# Antibody Fv substitutions against an Hfq-related domain

The target is an Hfq-related domain-containing protein from the Terrabacteria group.

Target sequence: MLTEFDTSLPSVRQVQNLIKDTGLVEIKLLTGDVLTGKILWQDIQCLMLADESGQKVTIWKHAIAYLKPQG

Starting Fv, numbered sequentially along each chain: VH: QVQLQQSGAELAKPGASVNLSCKASGYTSPWKAINWVKQRPGQGLEWIGIIDLGNGKTSYNQQFKDKATLTADKSSSTAYMQLSRLTYEDSSVYYCARLSPVKGPSGDWTAVWGTGTTVTVSS VL: DVLMTQIPLSLPVSLGDQASISCRSSQNFLEDYDPLFFEWYLQKPGQSPKLLIYKVSDRASGVPDRFSGSGSGTDFTLKISRVEAEDLGVYYCFQSIQLPHTFGSGTKLEIK

Predicted structure:
């Protein structure tokens, strides 16, 4: 069973607002890679990011060093 | 406000190359993907390709892969398009545009188009 | 490539008429987020194109409420409830769901 994420967490609410507003974000991965795009959805473990060309990548949340809103 | 400033009109002979520029200016996002679009006189819009000004990554419409080369200078926020081996069919207005609408500082959603660069191929 | 087919190619109207423009995609917009990759642009005579509608149905800043967009799946529609002179020009739908991105063929709105 997929479990709904805990919306009482401030980090989850921040991502919810970014999805709703289609806000541009910068995400730095623990690998050092820096990605920029719009978050399309999230679940307990993952985000999906679309870059400005519409190319999509699923990012596991535990691999994120930081998330920086760009707008 | 975001603006895209395009270089001036070009007159070239068949077989030559031209270089077009598109400078992004105004408030905000450090990541500005720039689309290039062709419009022949009296015709519709043709998507050429896209370049990410931050990392230089490109994607091309297959029709233009041997015609157009996209580059970027991150320090000046400028995208470039070189058109090579020009023919009369390359005579068009070429736009740069940001086609992925984003919410601006005022809360308004916008996309931005340059004013276009006319390229005329004539002998 | 995703083919965006617009109907009609030319739409002559009288001022004050209703107008309806169709755009059909060869690619199905199945996902809840897919509307993010669909826009309408208007190119007025002698001008660059400008954003009219984003996310299928959301009006860009400064766009009057006589413009409405709708649709899902493969079929999208732009309606103008009362055409005004400043609405004349060529309307293009646009998809960025797949590379290469593609514009529709265009619909020219003109006075008959």
């Amino acid at each position: 069973m997929l479990t709904e994420f805990d919306t009482s967490l401030p980090s989850v609410r921040q991502v919810q607002n970014l999805i709703k507003d289609t806000g541009l974000v910068e995400i730095k991965l623990l690998t050092g890679d820096v990605l920029t795009g719009k978050i399309l959805w999230q679940d307990i473990q993952c985000l999906m990011l679309a870059d400005e060309s519409g190319q999509k990548v699923t990012i596991w949340k535990h691999a994120i060093a930081y998330l920086k809103p760009q707008g | 406000q975001v603006q895209l400033q395009q270089s001036g009109a070009e007159l070239a002979k068949p077989g030559a190359s031209v270089n077009l520029s598109c400078k992004a200016s105004g408030y905000t996002s450090p990541w500005k993907a720039i689309n290039w679009v062709k419009q022949r006189p009296g015709q519709g819009l043709e998507w050429i390709g896209i370049i990410d000004l931050g990392n230089g990554k490109t994607s091309y419409n297959q029709q233009f892969k041997d015609k157009a080369t996209l580059t970027a200078d991150k320090s000046s926020s400028t995208a470039y398009m070189q058109l090579s081996r020009l023919t009369y069919e390359d005579s068009s207005v070429y736009y740069c545009a940001r086609l992925s609408p984003v919410k601006g500082p005022s809360g308004d959603w916008t996309a931005v188009w340059g004013t276009g660069t006319t390229v005329t191929v004539s002998s | 490539d995703v083919l965006m087919t617009q109907i009609p190619l030319s739409l002559p109207v009288s001022l004050g008429d209703q107008a309806s423009i169709s755009c059909r995609s060869s690619q199905n917009f199945l996902e809840d987020y897919d509307p993010l990759f669909f826009e309408w642009y208007l190119q007025k005579p002698g001008q660059s194109p400008k954003l009219l509608i984003y996310k299928v149905s959301d009006r860009a800043s400064g766009v009057p409420d006589r413009f409405s967009g709708s649709g899902s799946g493969t079929d999208f529609t732009l309606k103008i409830s009362r055409v005004e002179a400043e609405d004349l020009g060529v309307y293009y739908c646009f998809q960025s769901i797949q590379l290469p991105h593609t514009f529709g063929s265009g619909t020219k709105l003109e006075i008959k």

All structures and binding outcomes here are computed predictions, and none comes from an assay.

## Heavy p.Pro30Leu, light p.Tyr33Arg and light p.Leu36Phe

Heavy Pro30 in CDR-H1 touches target Gln70. In CDR-L1, light Tyr33 lies against target Leu40, Trp41 and Lys56, and light Leu36 meets target Thr22. Together, the substitutions sharply reduce predicted affinity. No reliable pose emerges. Placing a charge against a largely hydrophobic patch may hurt, but the effects cannot be separated.

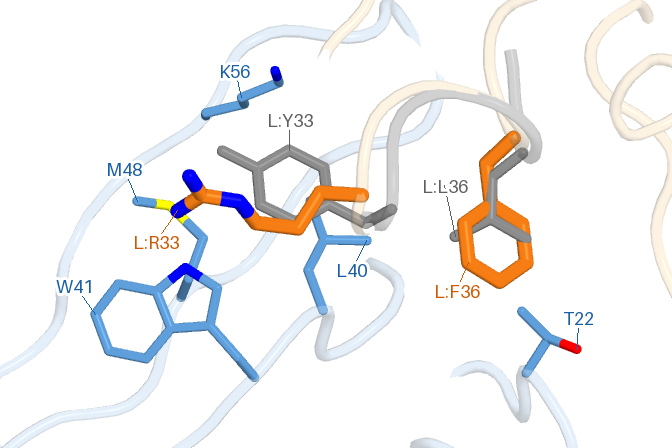
Light p.Tyr33Arg and p.Leu36Phe near target Thr22, Leu40, Trp41 and Lys56, with old side chains gray, new ones orange and target residues blue. The close-ups each come from a single predicted structure, whose polar contacts are dashed; the description keeps to bonds found in a majority of the models.

## Heavy p.Ile50Thr

Heavy Ile50 in CDR-H2 rests on target Ser53. All told, the variant is predicted to bind more weakly. Threonine keeps no steady contact, suggesting that this spot prefers a nonpolar side chain.

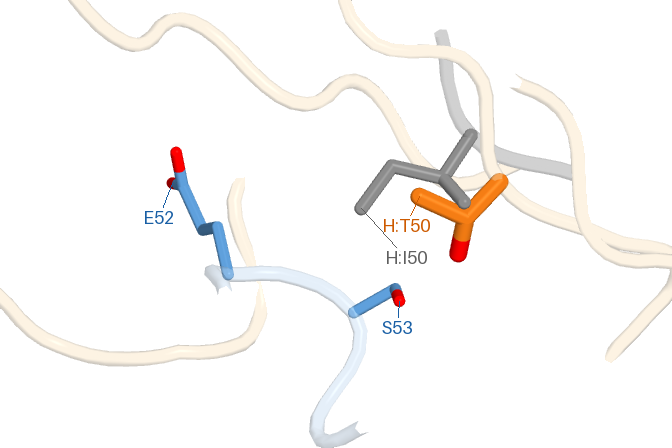
Heavy p.Ile50Thr near target Glu52 and Ser53.

## Heavy p.Ala33Tyr, heavy p.Ser100Asn and light p.Tyr33Phe

Heavy Ala33 in CDR-H1 touches target Glu52 and hydrogen-bonds to it through its own backbone. Heavy Ser100 in CDR-H3 bonds to that glutamate's backbone, and light Tyr33 covers target Leu40, Trp41 and Lys56. This candidate logs as likely looser than the incumbent. Light Phe33 keeps its contacts and heavy Tyr33 still touches Glu52, but heavy Asn100 only grazes the target. The lost hydrogen bonds may explain the decline.

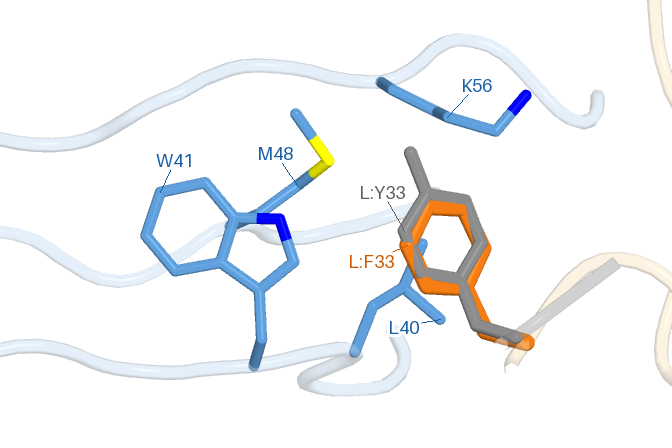
Light p.Tyr33Phe near target Leu40, Trp41 and Lys56.

## Light p.Phe37Trp

Light Phe37 in CDR-L1 leans on target Leu40 and Lys56. With tryptophan here, predicted affinity is preserved, and the incumbent stays. The pose shifts, and the larger ring meets target Thr22, Lys38 and Leu40. Heavy Lys57 gains a salt bridge to target Asp51, while heavy Pro101 loses its bond to target Lys38. Gains and losses appear to cancel.

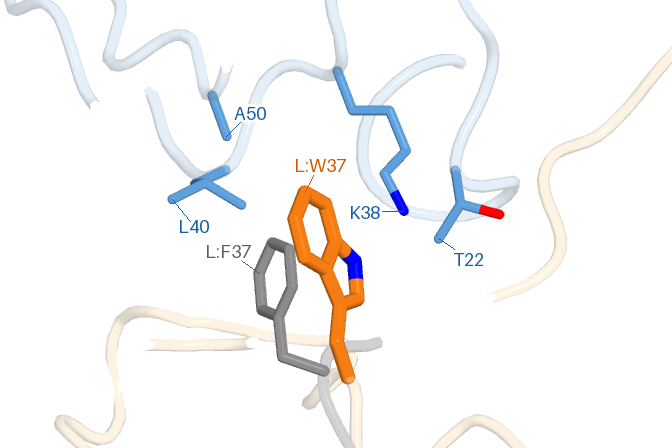
Light p.Phe37Trp near target Thr22, Lys38 and Leu40, with the old binder laid onto the new pose.

## Heavy p.Ala33Leu, heavy p.Lys103Met and light p.Tyr33Phe

Heavy Ala33 sits on target Glu52, heavy Lys103 in CDR-H3 brushes target Asp21, and light Tyr33 covers the patch around target Trp41. The predicted consequence is greatly weakened binding. Without a dependable pose, the cause is unresolved, although crowding at heavy 33 is plausible.

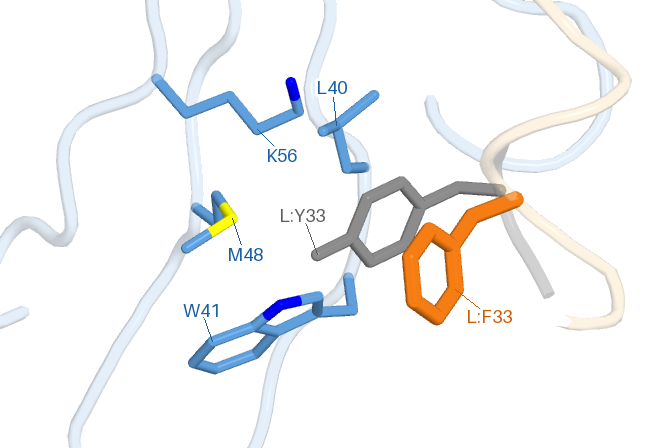
Light p.Tyr33Phe near target Leu40, Trp41 and Lys56, with the variant laid onto the earlier pose.

## Light p.Tyr33Leu

The light Tyr33 ring spans target Leu40, Trp41 and Lys56. This substitution strongly reduces predicted affinity. The complex has no trustworthy pose. Hydrophobicity alone seems insufficient here, perhaps because leucine lacks a broad, flat face.

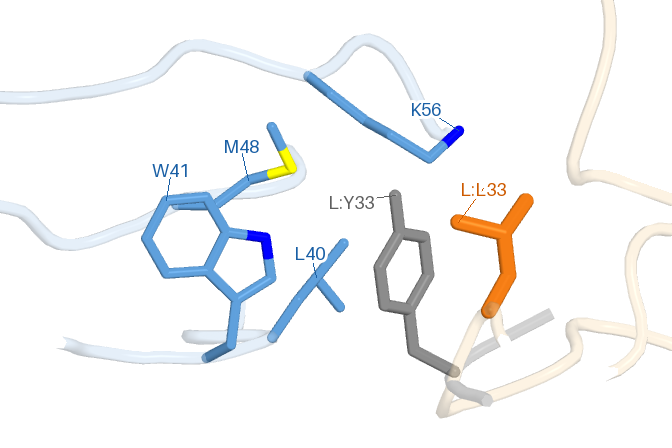
Light p.Tyr33Leu near target Leu40, Trp41 and Lys56, with the variant laid onto the earlier pose.

## Heavy p.Ser100Phe

Heavy Ser100 hydrogen-bonds to the backbone of target Glu52. Overall, the variant is predicted to bind about as well as the incumbent, which is retained. Phenylalanine lies against target Lys38 and Glu52, where contact with their aliphatic portions may offset the lost bond.

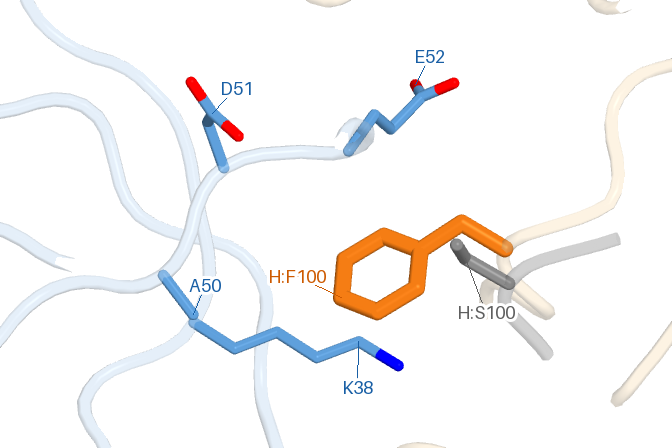
Heavy p.Ser100Phe near target Lys38 and Glu52.

## Heavy p.Trp31Ile, p.Ile50Val and p.Ser100Asn

Heavy Trp31 in CDR-H1 touches target Thr36, heavy Ile50 touches target Ser53, and heavy Ser100 bonds to target Glu52. This candidate logs as likely tighter and becomes the incumbent, carrying all three substitutions forward.

In a shifted pose, heavy Ile31 has no steady contact, heavy Val50 stays on Ser53, and heavy Asn100 hydrogen-bonds to target Lys38. Heavy Lys32 and Asp52 reach target Glu52, and heavy Lys57 pairs with target Asp51. Losses include the heavy Ala33 hydrogen bond and the light Tyr33 contact with target Lys56. The new polar pairings may drive the gain, but no substitution earns individual credit.

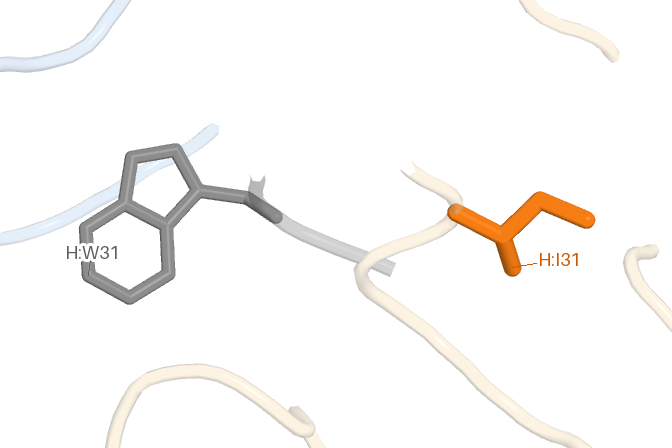
Heavy p.Trp31Ile, with the old binder laid onto the new pose and no target residue near enough to draw.

## Light p.Phe37Ile

Light Phe37 now contacts target Leu40, Ala50 and Lys56. With isoleucine here, predicted affinity falls steeply. The pose moves, the new side chain only skims target Lys38 and Leu40, and light Tyr33 and Leu36 lose contacts too. Since tryptophan is tolerated in the starting design, this site probably needs an aromatic ring's breadth.

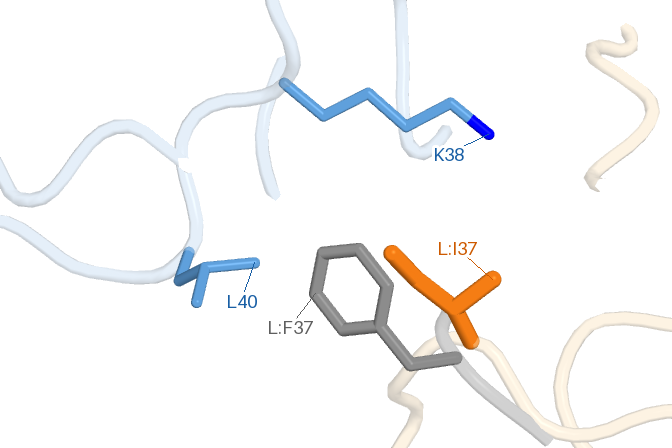
Light p.Phe37Ile near target Lys38 and Leu40, with the old binder laid onto the new pose.

## Heavy p.Pro101Ile

Heavy Pro101 in CDR-H3 hydrogen-bonds through its backbone to target Lys38. The modelled consequence is much weaker binding. That bond survives, but the pose shifts and heavy Asp52, Lys57 and Ser59 lose contacts with target Glu52 and Ser53. Proline's rigidity may hold the loop in a shape that suits the wider interface.

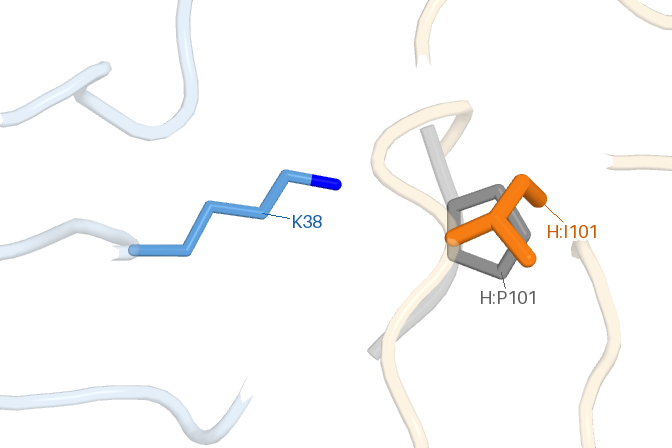
Heavy p.Pro101Ile near target Lys38.

## Heavy p.Lys32Thr, p.Ser59Asp and p.Trp109Met

Heavy Lys32 in CDR-H1 touches target Glu52, heavy Ser59 in CDR-H2 bonds to the target Ser53 backbone, and heavy Trp109 in CDR-H3 rests on target Thr22. These substitutions greatly reduce predicted affinity. Heavy Asp59 hydrogen-bonds to target Ser53 and Gln55, but the smaller heavy Thr32 and Met109 hardly reach the target. Lost packing may outweigh the new bonds.

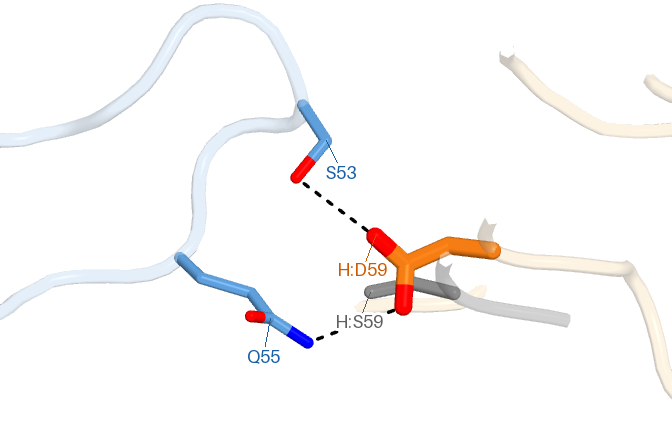
Heavy p.Ser59Asp near target Ser53 and Gln55.

## Heavy p.Ser59Tyr

Heavy Ser59 hydrogen-bonds to the backbone of target Ser53. On balance, the variant is expected to bind more weakly. Tyrosine lies against target Ser53 and Gln55 without that bond, and the heavy Lys57 salt bridge disappears. The ring's bulk may unsettle neighboring CDR-H2 contacts.

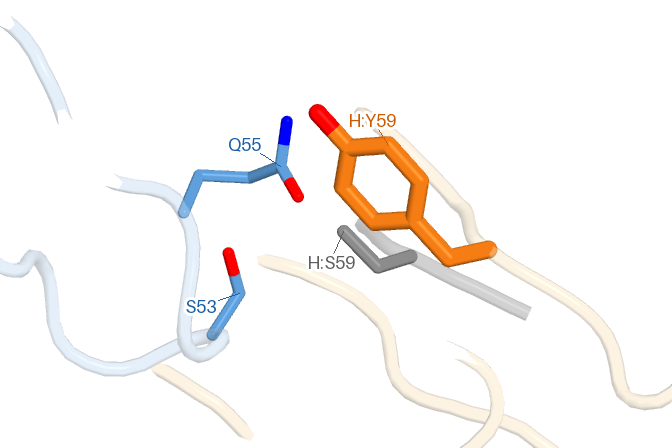
Heavy p.Ser59Tyr near target Ser53 and Gln55.

## Heavy p.Ala33Leu, light p.Tyr33Arg and light p.Ile97Val

Heavy Ala33 touches target Glu52, light Tyr33 covers target Leu40 and Trp41, and the backbone of light Ile97 in CDR-L3 bonds to target Lys56. This candidate logs as likely far looser than the incumbent. No convincing pose forms. Losing the light 33 ring is a reasonable suspect, though it is not isolated here.

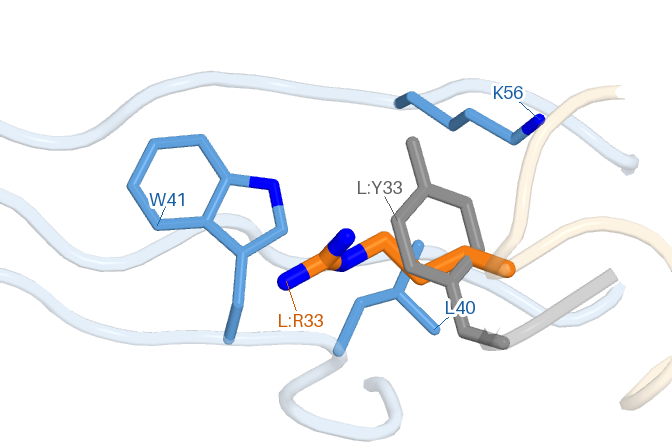
Light p.Tyr33Arg near target Leu40, Trp41 and Lys56.

## Light p.Ile97Phe

Light Ile97 engages target Lys56 through a backbone hydrogen bond. With phenylalanine here, predicted affinity climbs, and this candidate becomes the incumbent. The bond persists, and light Tyr33 regains contact with Lys56. The new ring may support the neighboring loop, since it adds no evident target contact itself.

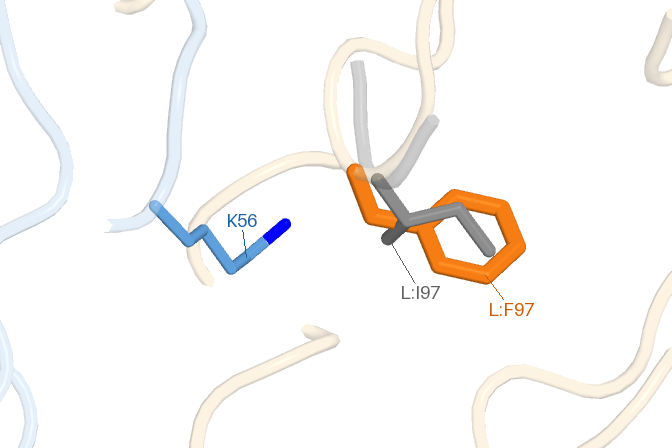
Light p.Ile97Phe near target Lys56.

## Heavy p.Ala33Glu, p.Asn100Val and p.Trp109Tyr

Heavy Ala33 meets target Glu52, heavy Asn100 bonds to target Lys38, and heavy Trp109 covers target Asp21 and Thr22. The predicted consequence is severely weakened binding. No pose is credible. Repulsion between glutamates and valine's lack of a polar group could both contribute.

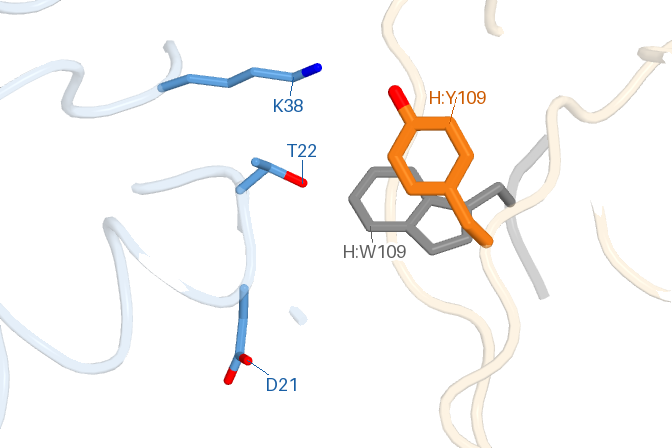
Heavy p.Trp109Tyr near target Asp21, Thr22 and Lys38.

## Heavy p.Ser59Pro

Heavy Ser59 supplies a hydrogen bond to the target Ser53 backbone. The substitution cuts predicted affinity sharply. Proline touches Ser53 but cannot donate a hydrogen bond, and heavy Lys57 loses its salt bridge. The constrained backbone may also distort CDR-H2.

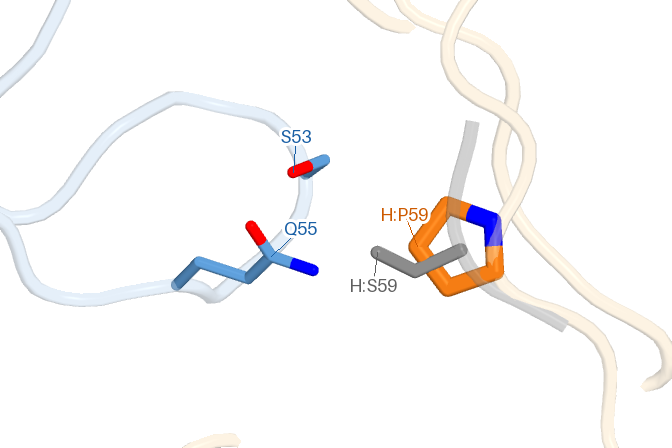
Heavy p.Ser59Pro near target Ser53 and Gln55.

## Heavy p.Lys57Arg

Heavy Lys57 in CDR-H2 forms a salt bridge with target Asp51 and touches target Ser53. All told, the variant is predicted to bind far more weakly. Arginine contacts target Gln55 instead, and heavy Ser59 loses its hydrogen bond. The charge is unchanged, so lysine's shape and reach probably matter.

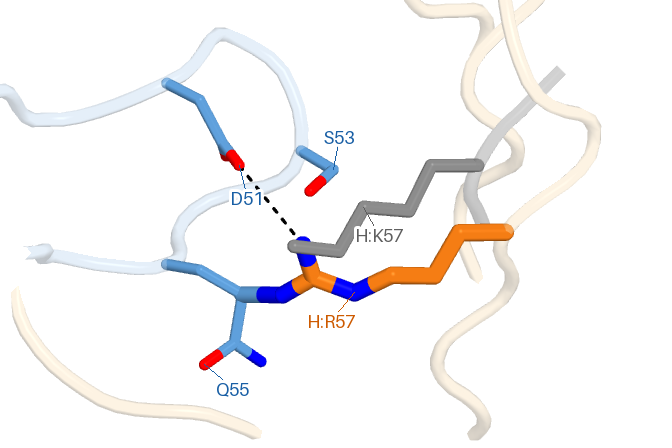
Heavy p.Lys57Arg near target Asp51, Ser53 and Gln55.

## Heavy p.Asn100Gly

Heavy Asn100 hydrogen-bonds to target Lys38. This candidate logs as likely much looser than the incumbent. Glycine makes no lasting contact, and the heavy Lys57 salt bridge and heavy Ser59 bond vanish. Given the earlier tolerance of phenylalanine, this position seems to need a side chain that engages the target, whether by bonding or packing.

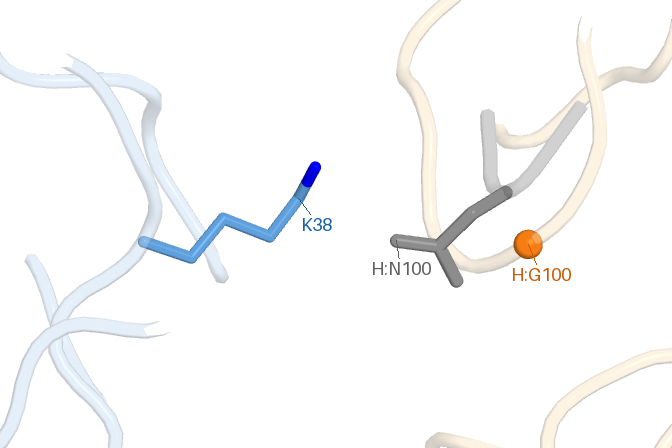
Heavy p.Asn100Gly near target Lys38.

## The final design and what the target wants

The best design carries heavy p.Trp31Ile, p.Ile50Val and p.Ser100Asn with light p.Ile97Phe. It is predicted to bind far better than the starting Fv, with a confidently modelled interface.

Final sequence: VH: QVQLQQSGAELAKPGASVNLSCKASGYTSPIKAINWVKQRPGQGLEWIGVIDLGNGKTSYNQQFKDKATLTADKSSSTAYMQLSRLTYEDSSVYYCARLNPVKGPSGDWTAVWGTGTTVTVSS VL: DVLMTQIPLSLPVSLGDQASISCRSSQNFLEDYDPLFFEWYLQKPGQSPKLLIYKVSDRASGVPDRFSGSGSGTDFTLKISRVEAEDLGVYYCFQSFQLPHTFGSGTKLEIK

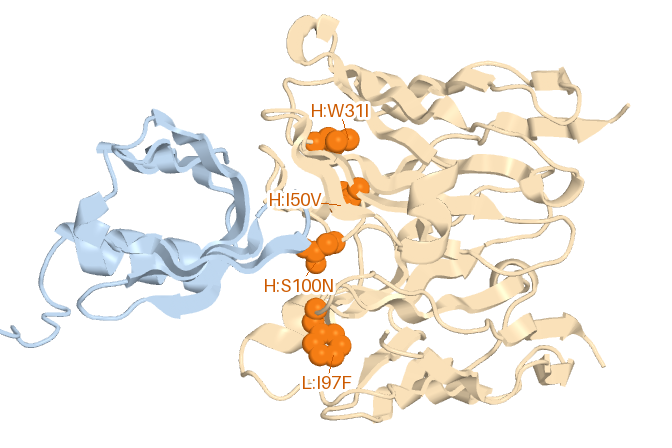
The final complex, with the target pale blue, the binder pale orange and side chains that differ from the start as orange spheres.

The predictions favor aromatic rings against the patch around target Leu40, Trp41 and Lys56: tyrosine at light 33 and phenylalanine or tryptophan at light 37. Phenylalanine at light 97 appears to support this region.

Along target Asp51 to Ser53, they favor lysine at heavy 57, serine at heavy 59 and a nonpolar residue at heavy 50. Alanine at heavy 33 and tryptophan at heavy 109, which covers target Asp21 and Thr22, also look worth keeping, although both are changed only in combinations. At target Lys38, the preferred pairing is heavy Asn100 with heavy Pro101.

The predictions disfavor aliphatic replacements for the CDR-L1 rings, glycine at heavy 100, isoleucine at heavy 101, and bulk or proline at heavy 59. Even arginine at heavy 57 is costly in the models, so a matching charge also seems to need the geometry to reach its partner.